# Tuning an antibody Fv against human FDXACB1

Our target was human ferredoxin-fold anticodon-binding domain-containing protein 1, or FDXACB1, in the form of the segment below. The site combined a loop bearing two neighbouring lysines, a short stretch of helix, and a group of strand residues, several of them hydrophobic.

Target sequence: LYPPCYVHDVSFWIDQKKGFDELEFHTVARAVSQDTIISIQFLSRFQHPKTQQVSLCYRLTYQTCDKALTQQQVASMQSQFRKEIQQHLYVIPR

Starting Fv: VH: QVQLVQSGAEVKKPGATVKISCKVSGYTFDDYQMHWVQQAPGKGLEWMGRVDPEDGQTKYDPKFQGRVTITADTSTDTAYMELSSLRSEDTAVYYCARDYYPDDSYWRYFDYWGQGTLVTVSS VL: DIVMTQSPDSLAVSLGERATINCKSSQSVLFHSDNKNYLAWYQQKPGQPPKLLIYYASTRESGVPDRFSGSGSGTDFTLTISSLQAEDVAVYYCQQYSGHPTFGQGTKLEQL

Co-folded model of the target and the binder:
Amino acid sequence: LYPPCYVHDVSFWIDQKKGFDELEFHTVARAVSQDTIISIQFLSRFQHPKTQQVSLCYRLTYQTCDKALTQQQVASMQSQFRKEIQQHLYVIPR
Amino acid sequence: QVQLVQSGAEVKKPGATVKISCKVSGYTFDDYQMHWVQQAPGKGLEWMGRVDPEDGQTKYDPKFQGRVTITADTSTDTAYMELSSLRSEDTAVYYCARDYYPDDSYWRYFDYWGQGTLVTVSS
Amino acid sequence: DIVMTQSPDSLAVSLGERATINCKSSQSVLFHSDNKNYLAWYQQKPGQPPKLLIYYASTRESGVPDRFSGSGSGTDFTLTISSLQAEDVAVYYCQQYSGHPTFGQGTKLEQL
Repeated sequence: LYPPCYVHDVSFWIDQKKGFDELEFHTVARAVSQDTIISIQFLSRFQHPKTQQVSLCYRLTYQTCDKALTQQQVASMQSQFRKEIQQHLYVIPR
Repeated sequence: QVQLVQSGAEVKKPGATVKISCKVSGYTFDDYQMHWVQQAPGKGLEWMGRVDPEDGQTKYDPKFQGRVTITADTSTDTAYMELSSLRSEDTAVYYCARDYYPDDSYWRYFDYWGQGTLVTVSS
Repeated sequence: DIVMTQSPDSLAVSLGERATINCKSSQSVLFHSDNKNYLAWYQQKPGQPPKLLIYYASTRESGVPDRFSGSGSGTDFTLTISSLQAEDVAVYYCQQYSGHPTFGQGTKLEQL
């Protein structure tokens, strides 16, 4: 009797001049998912060897104890999250 | 050599507005964010906000939001901080400070500071 | 906001002796994407702006004497002056930059 757990990775190019606000990234994730995202794990940093652009990759884990999540609900949250970080954190999702 | 030179001391009455300038030299103004920091007499340092000179984007501390306007003029390499509706507790030295630009982070430390501008608010 | 608390508020140290200043943050200042503590130390002498001493908790800024060192991680940090010189009499501030910049209240270091 285990609630479903959904894992989605997000990667994005950052605006290196403005920088990346990791605390705000967590805040946006909590707001968009209504606290359904229970963990956010940094996976990797990649710097493109020619352009010097930097991308970051994070793993998001969606789960609740008290309501059922569907794959469609999680996909919708993930899609909205990608839009919100682009607007608020000056990133370009990959 | 990096220099941040601020405008001179000011005496203001409550309810007035002050605008302080910070002229830079020795680096490319557009490439670094400019921050403003308040230090009340005998008190510590409080961050007020920042501007990105390239596109004019700003961020303010909620304590000052609505009263502070930070701008940059890239044609004269000068940043400005304007504080309105002055109160006696706004009596302070105000510093401009350049952030350091080496990393991926949005928030940074400050490697060069202006000499400070004393603003005195009294009746 | 991340609250920065320094201790002591003031201390007096004899020339050549060791000075230790502590700084505690209300939450971790560790930045996970680079695994660094986003903490800086500044020195401020009377009538002067702050001068950067240390960033990333332990990295000395160029031109800062070797007697200044920083240590700590997460929420607890220390600035150490291994052998006090007369020119080290100043107020010292810690500052976090993992979120909106906030500063400790300052520690006044005097010559005993």

I'll mark binder residues HC for the heavy chain and LC for the light chain, numbered sequentially along each. All the structures and binding effects I describe were computed, and none was measured in a laboratory.

At the outset, acidic residues in CDR-H2 met the target's Lys17 and Lys18. CDR-H3 lay along the same loop around Phe20, while CDR-L1 reached the target's Glu22 and Phe42. Each round made one mutation in the best design so far, which I'll call the template.

## 1. HC Q57F

With HC Q57F, in CDR-H2, predicted affinity stayed about the same. The glutamine had rested against the target's Tyr90 and hydrogen-bonded to it. Phenylalanine gave up that bond but packed against both Tyr90 and Lys18, so the added contact may have offset the loss. The starting design remained the template.

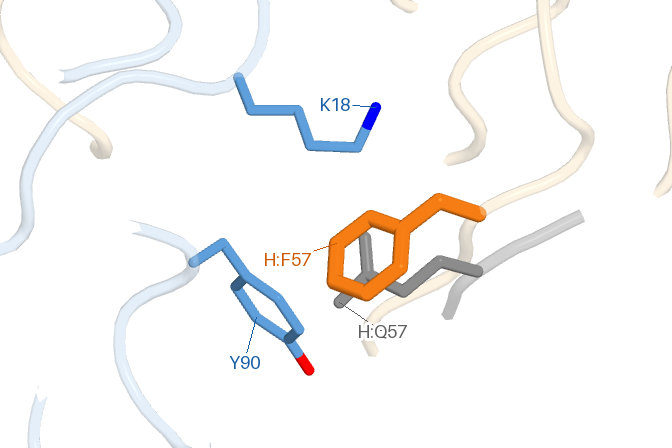
HC Q57F beside target Lys18 and Tyr90, with the old side chain in gray, the new one in orange and target residues in blue. Throughout, dashed lines are the polar contacts of just the one model drawn; a bond that most other predictions lack is treated as absent in the text.

## 2. HC S105W

HC S105W, in CDR-H3, made predicted affinity far lower. The serine had only grazed the target's Lys18, Gly19 and Phe20, and with tryptophan the binder could not be placed reliably. Both neighbours, HC Asp104 and Tyr106, had made backbone hydrogen bonds with Phe20, so a bulky ring between them may have disrupted a close fit. The mutation was dropped.

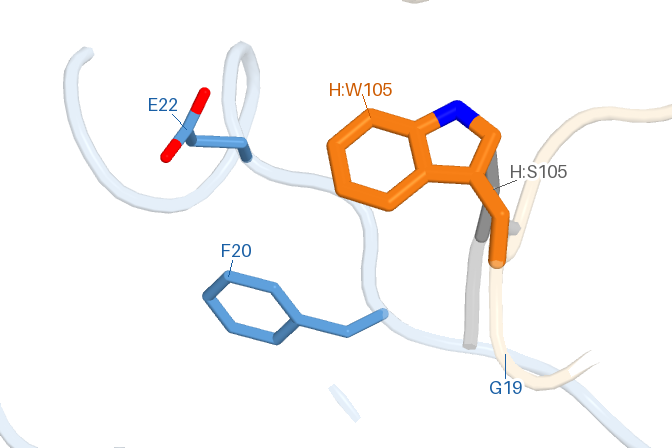
HC S105W with target Gly19, Phe20 and Glu22.

## 3. HC Q57E

Next came HC Q57E, and predicted affinity was higher. Glutamate preserved both the hydrogen bond and the packing with the target's Tyr90, and added a salt bridge to Lys18. HC Arg50 now sat near that lysine too, an unfavourable pairing of like charges, but the new bridge apparently outweighed it. This design became the template.

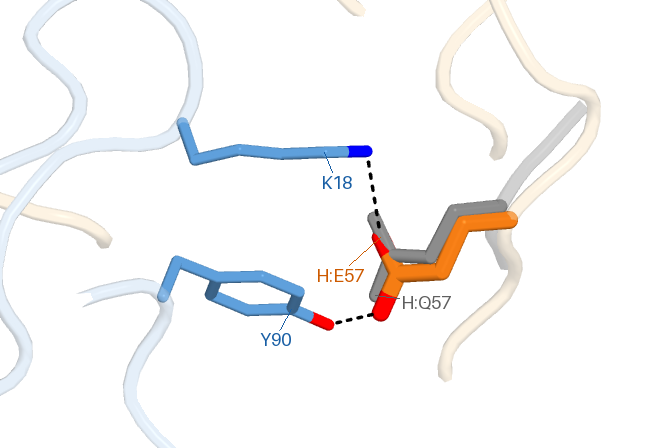
HC Q57E with target Lys18 and Tyr90.

## 4. LC S33A

In CDR-L1, LC S33A gave much lower predicted affinity. The serine had made a backbone hydrogen bond to the target's Glu22 and leaned on Phe42 and Leu56. The alanine variant had no dependable pose, so contacts could not explain why so small a change cost so much. The template kept its serine.

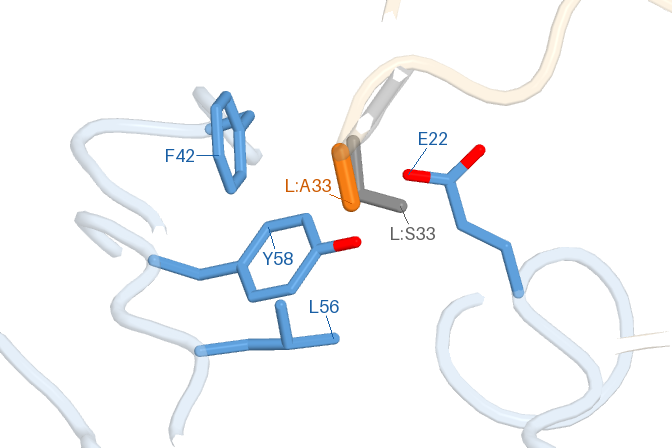
LC S33A with target Glu22, Phe42, Leu56 and Tyr58.

## 5. LC L30Y

For LC L30Y, in the same loop, predicted affinity was probably lower. Leucine and tyrosine alike only brushed the target's Glu22. Elsewhere, HC Asp104 lost a hydrogen bond to target Gln16, while HC Arg108 gained one to the backbone of Lys18. That exchange offered no clear explanation, and the mutation was not kept.

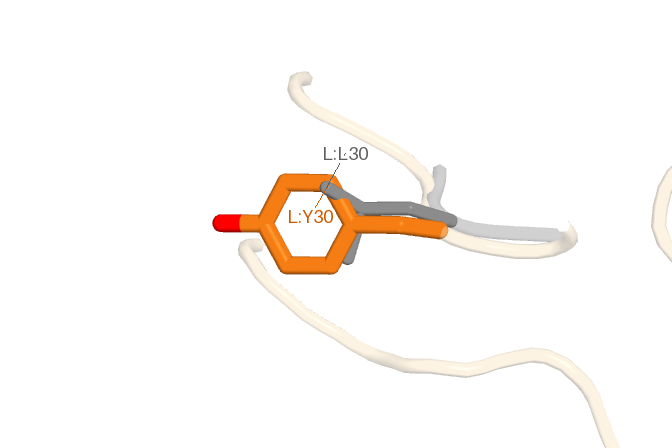
LC L30Y, with no target residue near enough to be drawn.

## 6. LC S33D

LC S33D lowered predicted affinity. Aspartate still lay against the target's Phe42 and Leu56, but the backbone hydrogen bond to Glu22 was gone. A few contacts appeared elsewhere, including LC His32 against Phe42. A carboxylate is costly to pull out of water, and it plausibly suited this hydrophobic patch poorly. The template was unchanged.

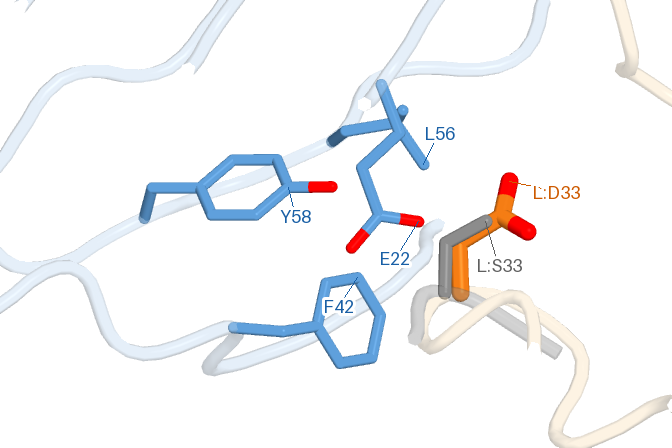
LC S33D with target Glu22, Phe42, Leu56 and Tyr58.

## 7. LC S33P

With LC S33P, predicted affinity was far higher. Proline sat against the target's Phe42 and Leu56 without serine's backbone bond to Glu22. LC His32 gained contact with Phe42, and HC Asp104 lost its bond to target Gln16.

Notice that aspartate had produced these same changes, so they alone could not account for the gain. My inference is that proline offered the patch a nonpolar ring while also restraining the loop's backbone, a combination that serine, alanine and aspartate all lacked. Proline joined HC Glu57 in the template.

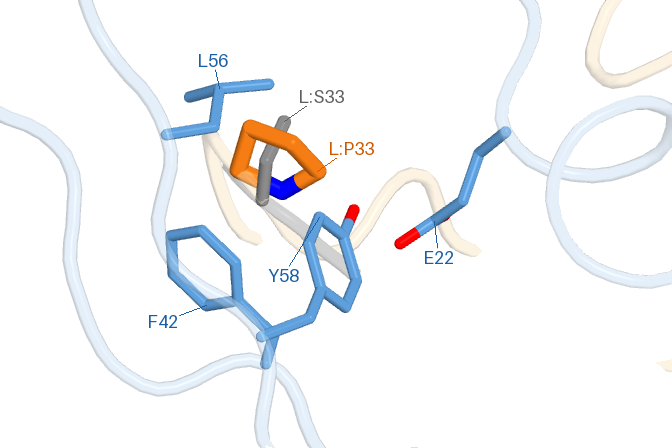
LC S33P with target Glu22, Phe42, Leu56 and Tyr58.

## 8. LC S98W

LC S98W, in CDR-L3, left predicted affinity essentially unchanged. Where serine had scarcely reached the target's Leu23, tryptophan hydrogen-bonded to Glu22 and packed against Glu22, Leu23 and His26. Across the interface, however, HC Glu57 lost its packing with target Tyr90, and HC Tyr106 its packing with Gly19. Gains and losses may have cancelled, and the template stood.

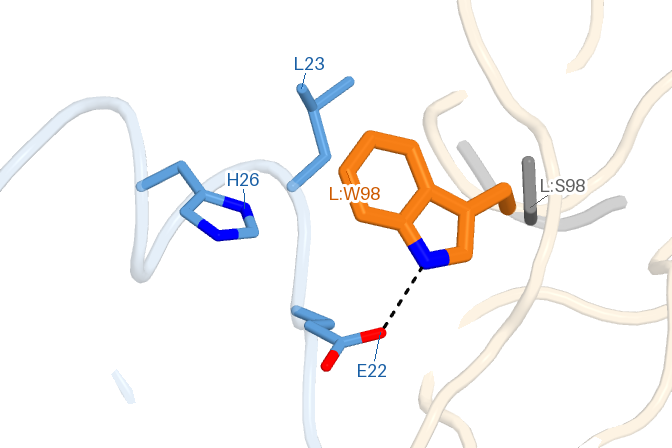
LC S98W with target Glu22, Leu23 and His26.

## 9. HC D55N

Back in CDR-H2, HC D55N sent predicted affinity far lower. The aspartate had formed a salt bridge with the target's Lys18, and the asparagine variant yielded no trustworthy arrangement of the complex. Because the two side chains are close in size and shape, loss of the charge was the likeliest cause. Aspartate stayed.

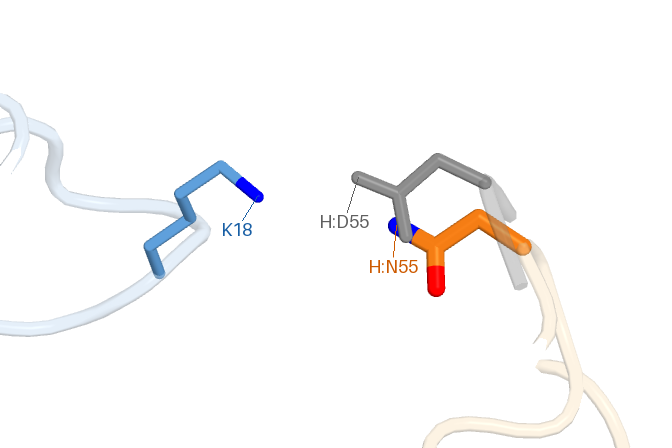
HC D55N with target Lys18.

## 10. LC S98Y

After LC S98Y, predicted affinity was lower than the template's. Tyrosine replaced serine's glancing contact with a hydrogen bond to the target's Glu22 and packing against Glu22 and Leu23. Meanwhile HC Tyr106 gained contact with target Lys18 but lost it with Gly19 and Tyr90. As with tryptophan, a large ring here seemed to trade away some of the heavy chain's fit. The mutation was set aside.

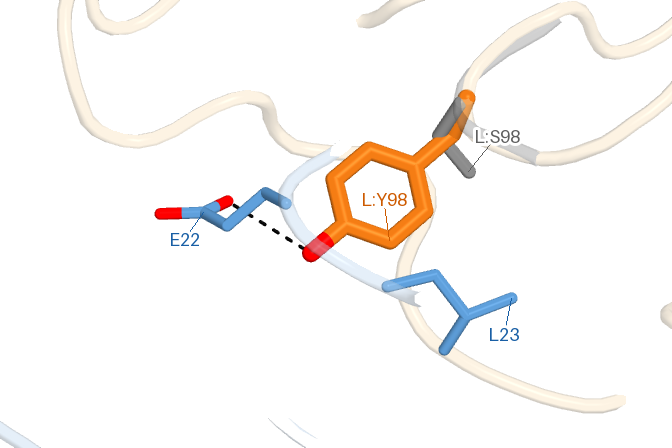
LC S98Y with target Glu22 and Leu23.

## 11. LC S98V

LC S98V brought slightly higher predicted affinity. Serine had skimmed the target's Leu23, valine skimmed both Asp21 and Leu23, and no other contacts changed. The contacts said little about the gain, though a compact nonpolar group may have fitted this edge without disturbing the heavy chain. Valine was carried into the template.

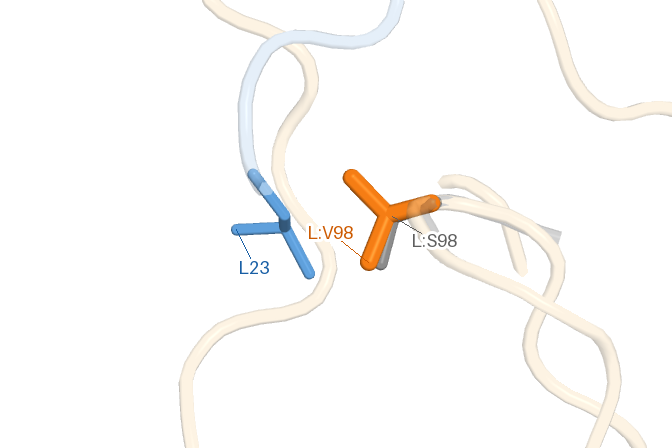
LC S98V with target Leu23.

## 12. HC E57F

This round introduced HC E57F, and predicted affinity came out far lower. Phenylalanine lay against the target's Lys18 and Tyr90, but could make neither glutamate's salt bridge nor its hydrogen bond. HC Gln33 picked up contacts with the two lysines, while HC Asp104 lost its packing with target Ile14 and its backbone bond to Phe20.

Recall that phenylalanine had been an even trade for glutamine. Here, in a template that also differed in the light chain, it displaced a charged partner of Lys18, which probably explained much of the difference. Glutamate was retained.

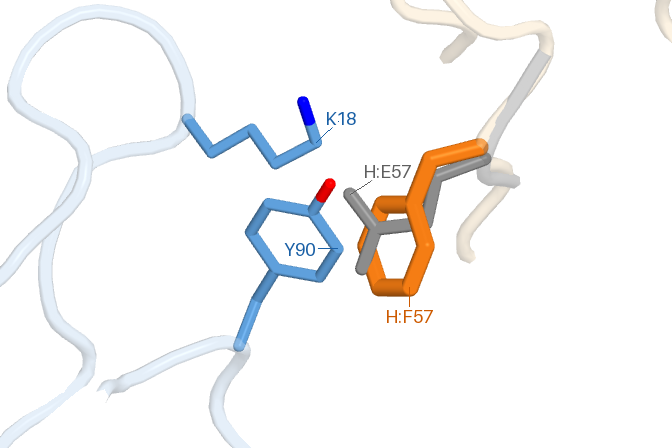
HC E57F with target Lys18 and Tyr90, the old binder overlaid on the new pose.

## 13. HC Y106N

HC Y106N, in CDR-H3, resulted in much lower predicted affinity. Tyrosine had spread across the target's Gly19, Phe20, Asp21 and Tyr90. Asparagine still touched Gly19 and Phe20 and hydrogen-bonded to the Phe20 backbone, but it no longer covered the other two. HC Asp104 again lost its hold on Ile14 and Phe20, suggesting that the ring had also helped to seat the loop. The template kept tyrosine.

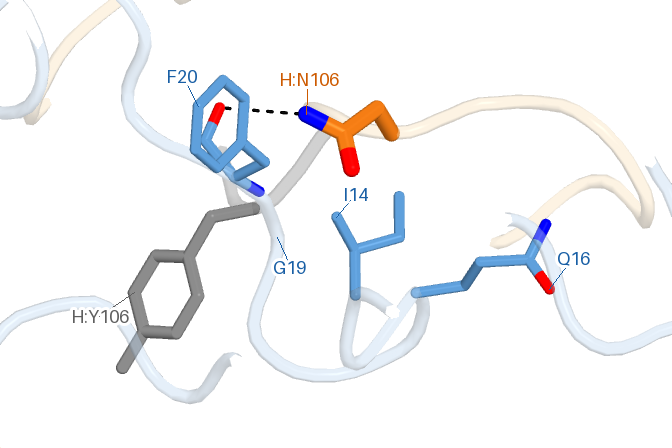
HC Y106N with target Ile14, Gln16, Gly19 and Phe20, the old binder overlaid on the new pose.

## 14. HC R108Y

With HC R108Y, also in CDR-H3, predicted affinity was lower. In the starting design the arginine had bonded to the backbone of target Gln16 and Lys17, but in this template it only brushed Lys18. Tyrosine made no consistent contact with the target, although HC Asp103 gained a hydrogen bond to Gln16. These small shifts did not explain the decline, and arginine remained.

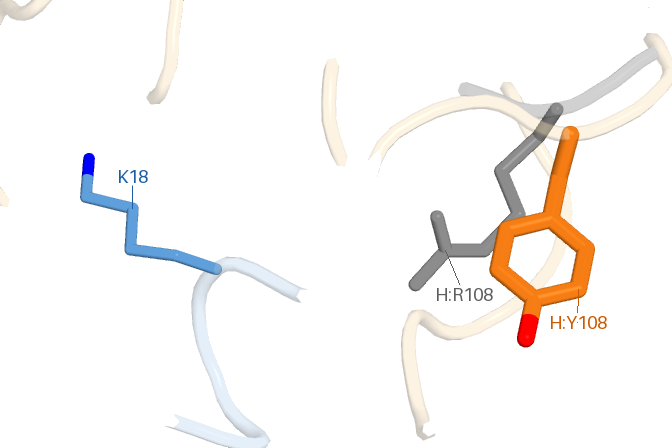
HC R108Y with target Lys18.

## The resulting design and its interface

The best design overall came from round 11 and carried HC Q57E, LC S33P and LC S98V. Its predicted affinity was far higher than that of the starting Fv, and its interface was modelled with confidence.

Final Fv: VH: QVQLVQSGAEVKKPGATVKISCKVSGYTFDDYQMHWVQQAPGKGLEWMGRVDPEDGETKYDPKFQGRVTITADTSTDTAYMELSSLRSEDTAVYYCARDYYPDDSYWRYFDYWGQGTLVTVSS VL: DIVMTQSPDSLAVSLGERATINCKSSQSVLFHPDNKNYLAWYQQKPGQPPKLLIYYASTRESGVPDRFSGSGSGTDFTLTISSLQAEDVAVYYCQQYVGHPTFGQGTKLEQL

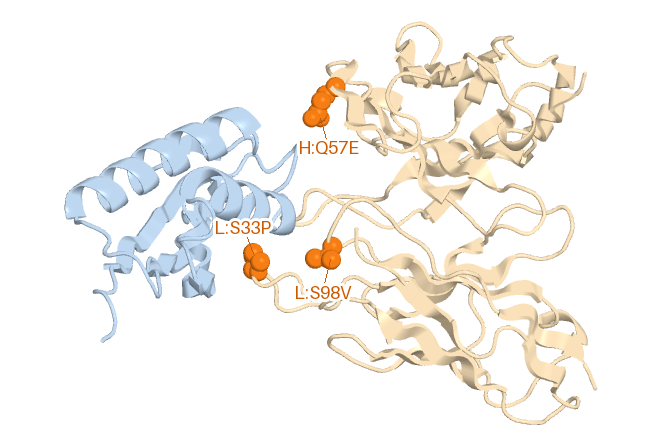
The whole final complex, with the target in pale blue, the binder in pale orange and the side chains that differ from the start as orange spheres.

So what did this target want from a binder? Around its two lysines, the predictions favored an acidic CDR-H2. HC Glu54 paired with Lys17, while HC Asp52, Asp55 and Glu57 paired with Lys18, the glutamate also bonding to Tyr90.

Along the rest of that target loop, they favored a closely fitted CDR-H3, with a small residue at HC 105 and a broad aromatic ring at HC 106. HC Asp104 bridged to target Arg45 and HC Trp107 bonded to Asp21, though neither was tested by mutation. In the light chain, LC Phe31 and His32 flanked target Glu22. Proline was strongly preferred at LC 33, against target Phe42 and Leu56, and valine marginally at LC 98.

The predictions argued against removing the charge at HC 55 or 57, crowding HC 105, shrinking HC 106, or placing alanine or aspartate at LC 33. They also disfavored tyrosine at HC 108 and probably at LC 30. Large rings at LC 98 added local contacts without raising predicted affinity, so a new contact was best judged by what happened to the whole interface.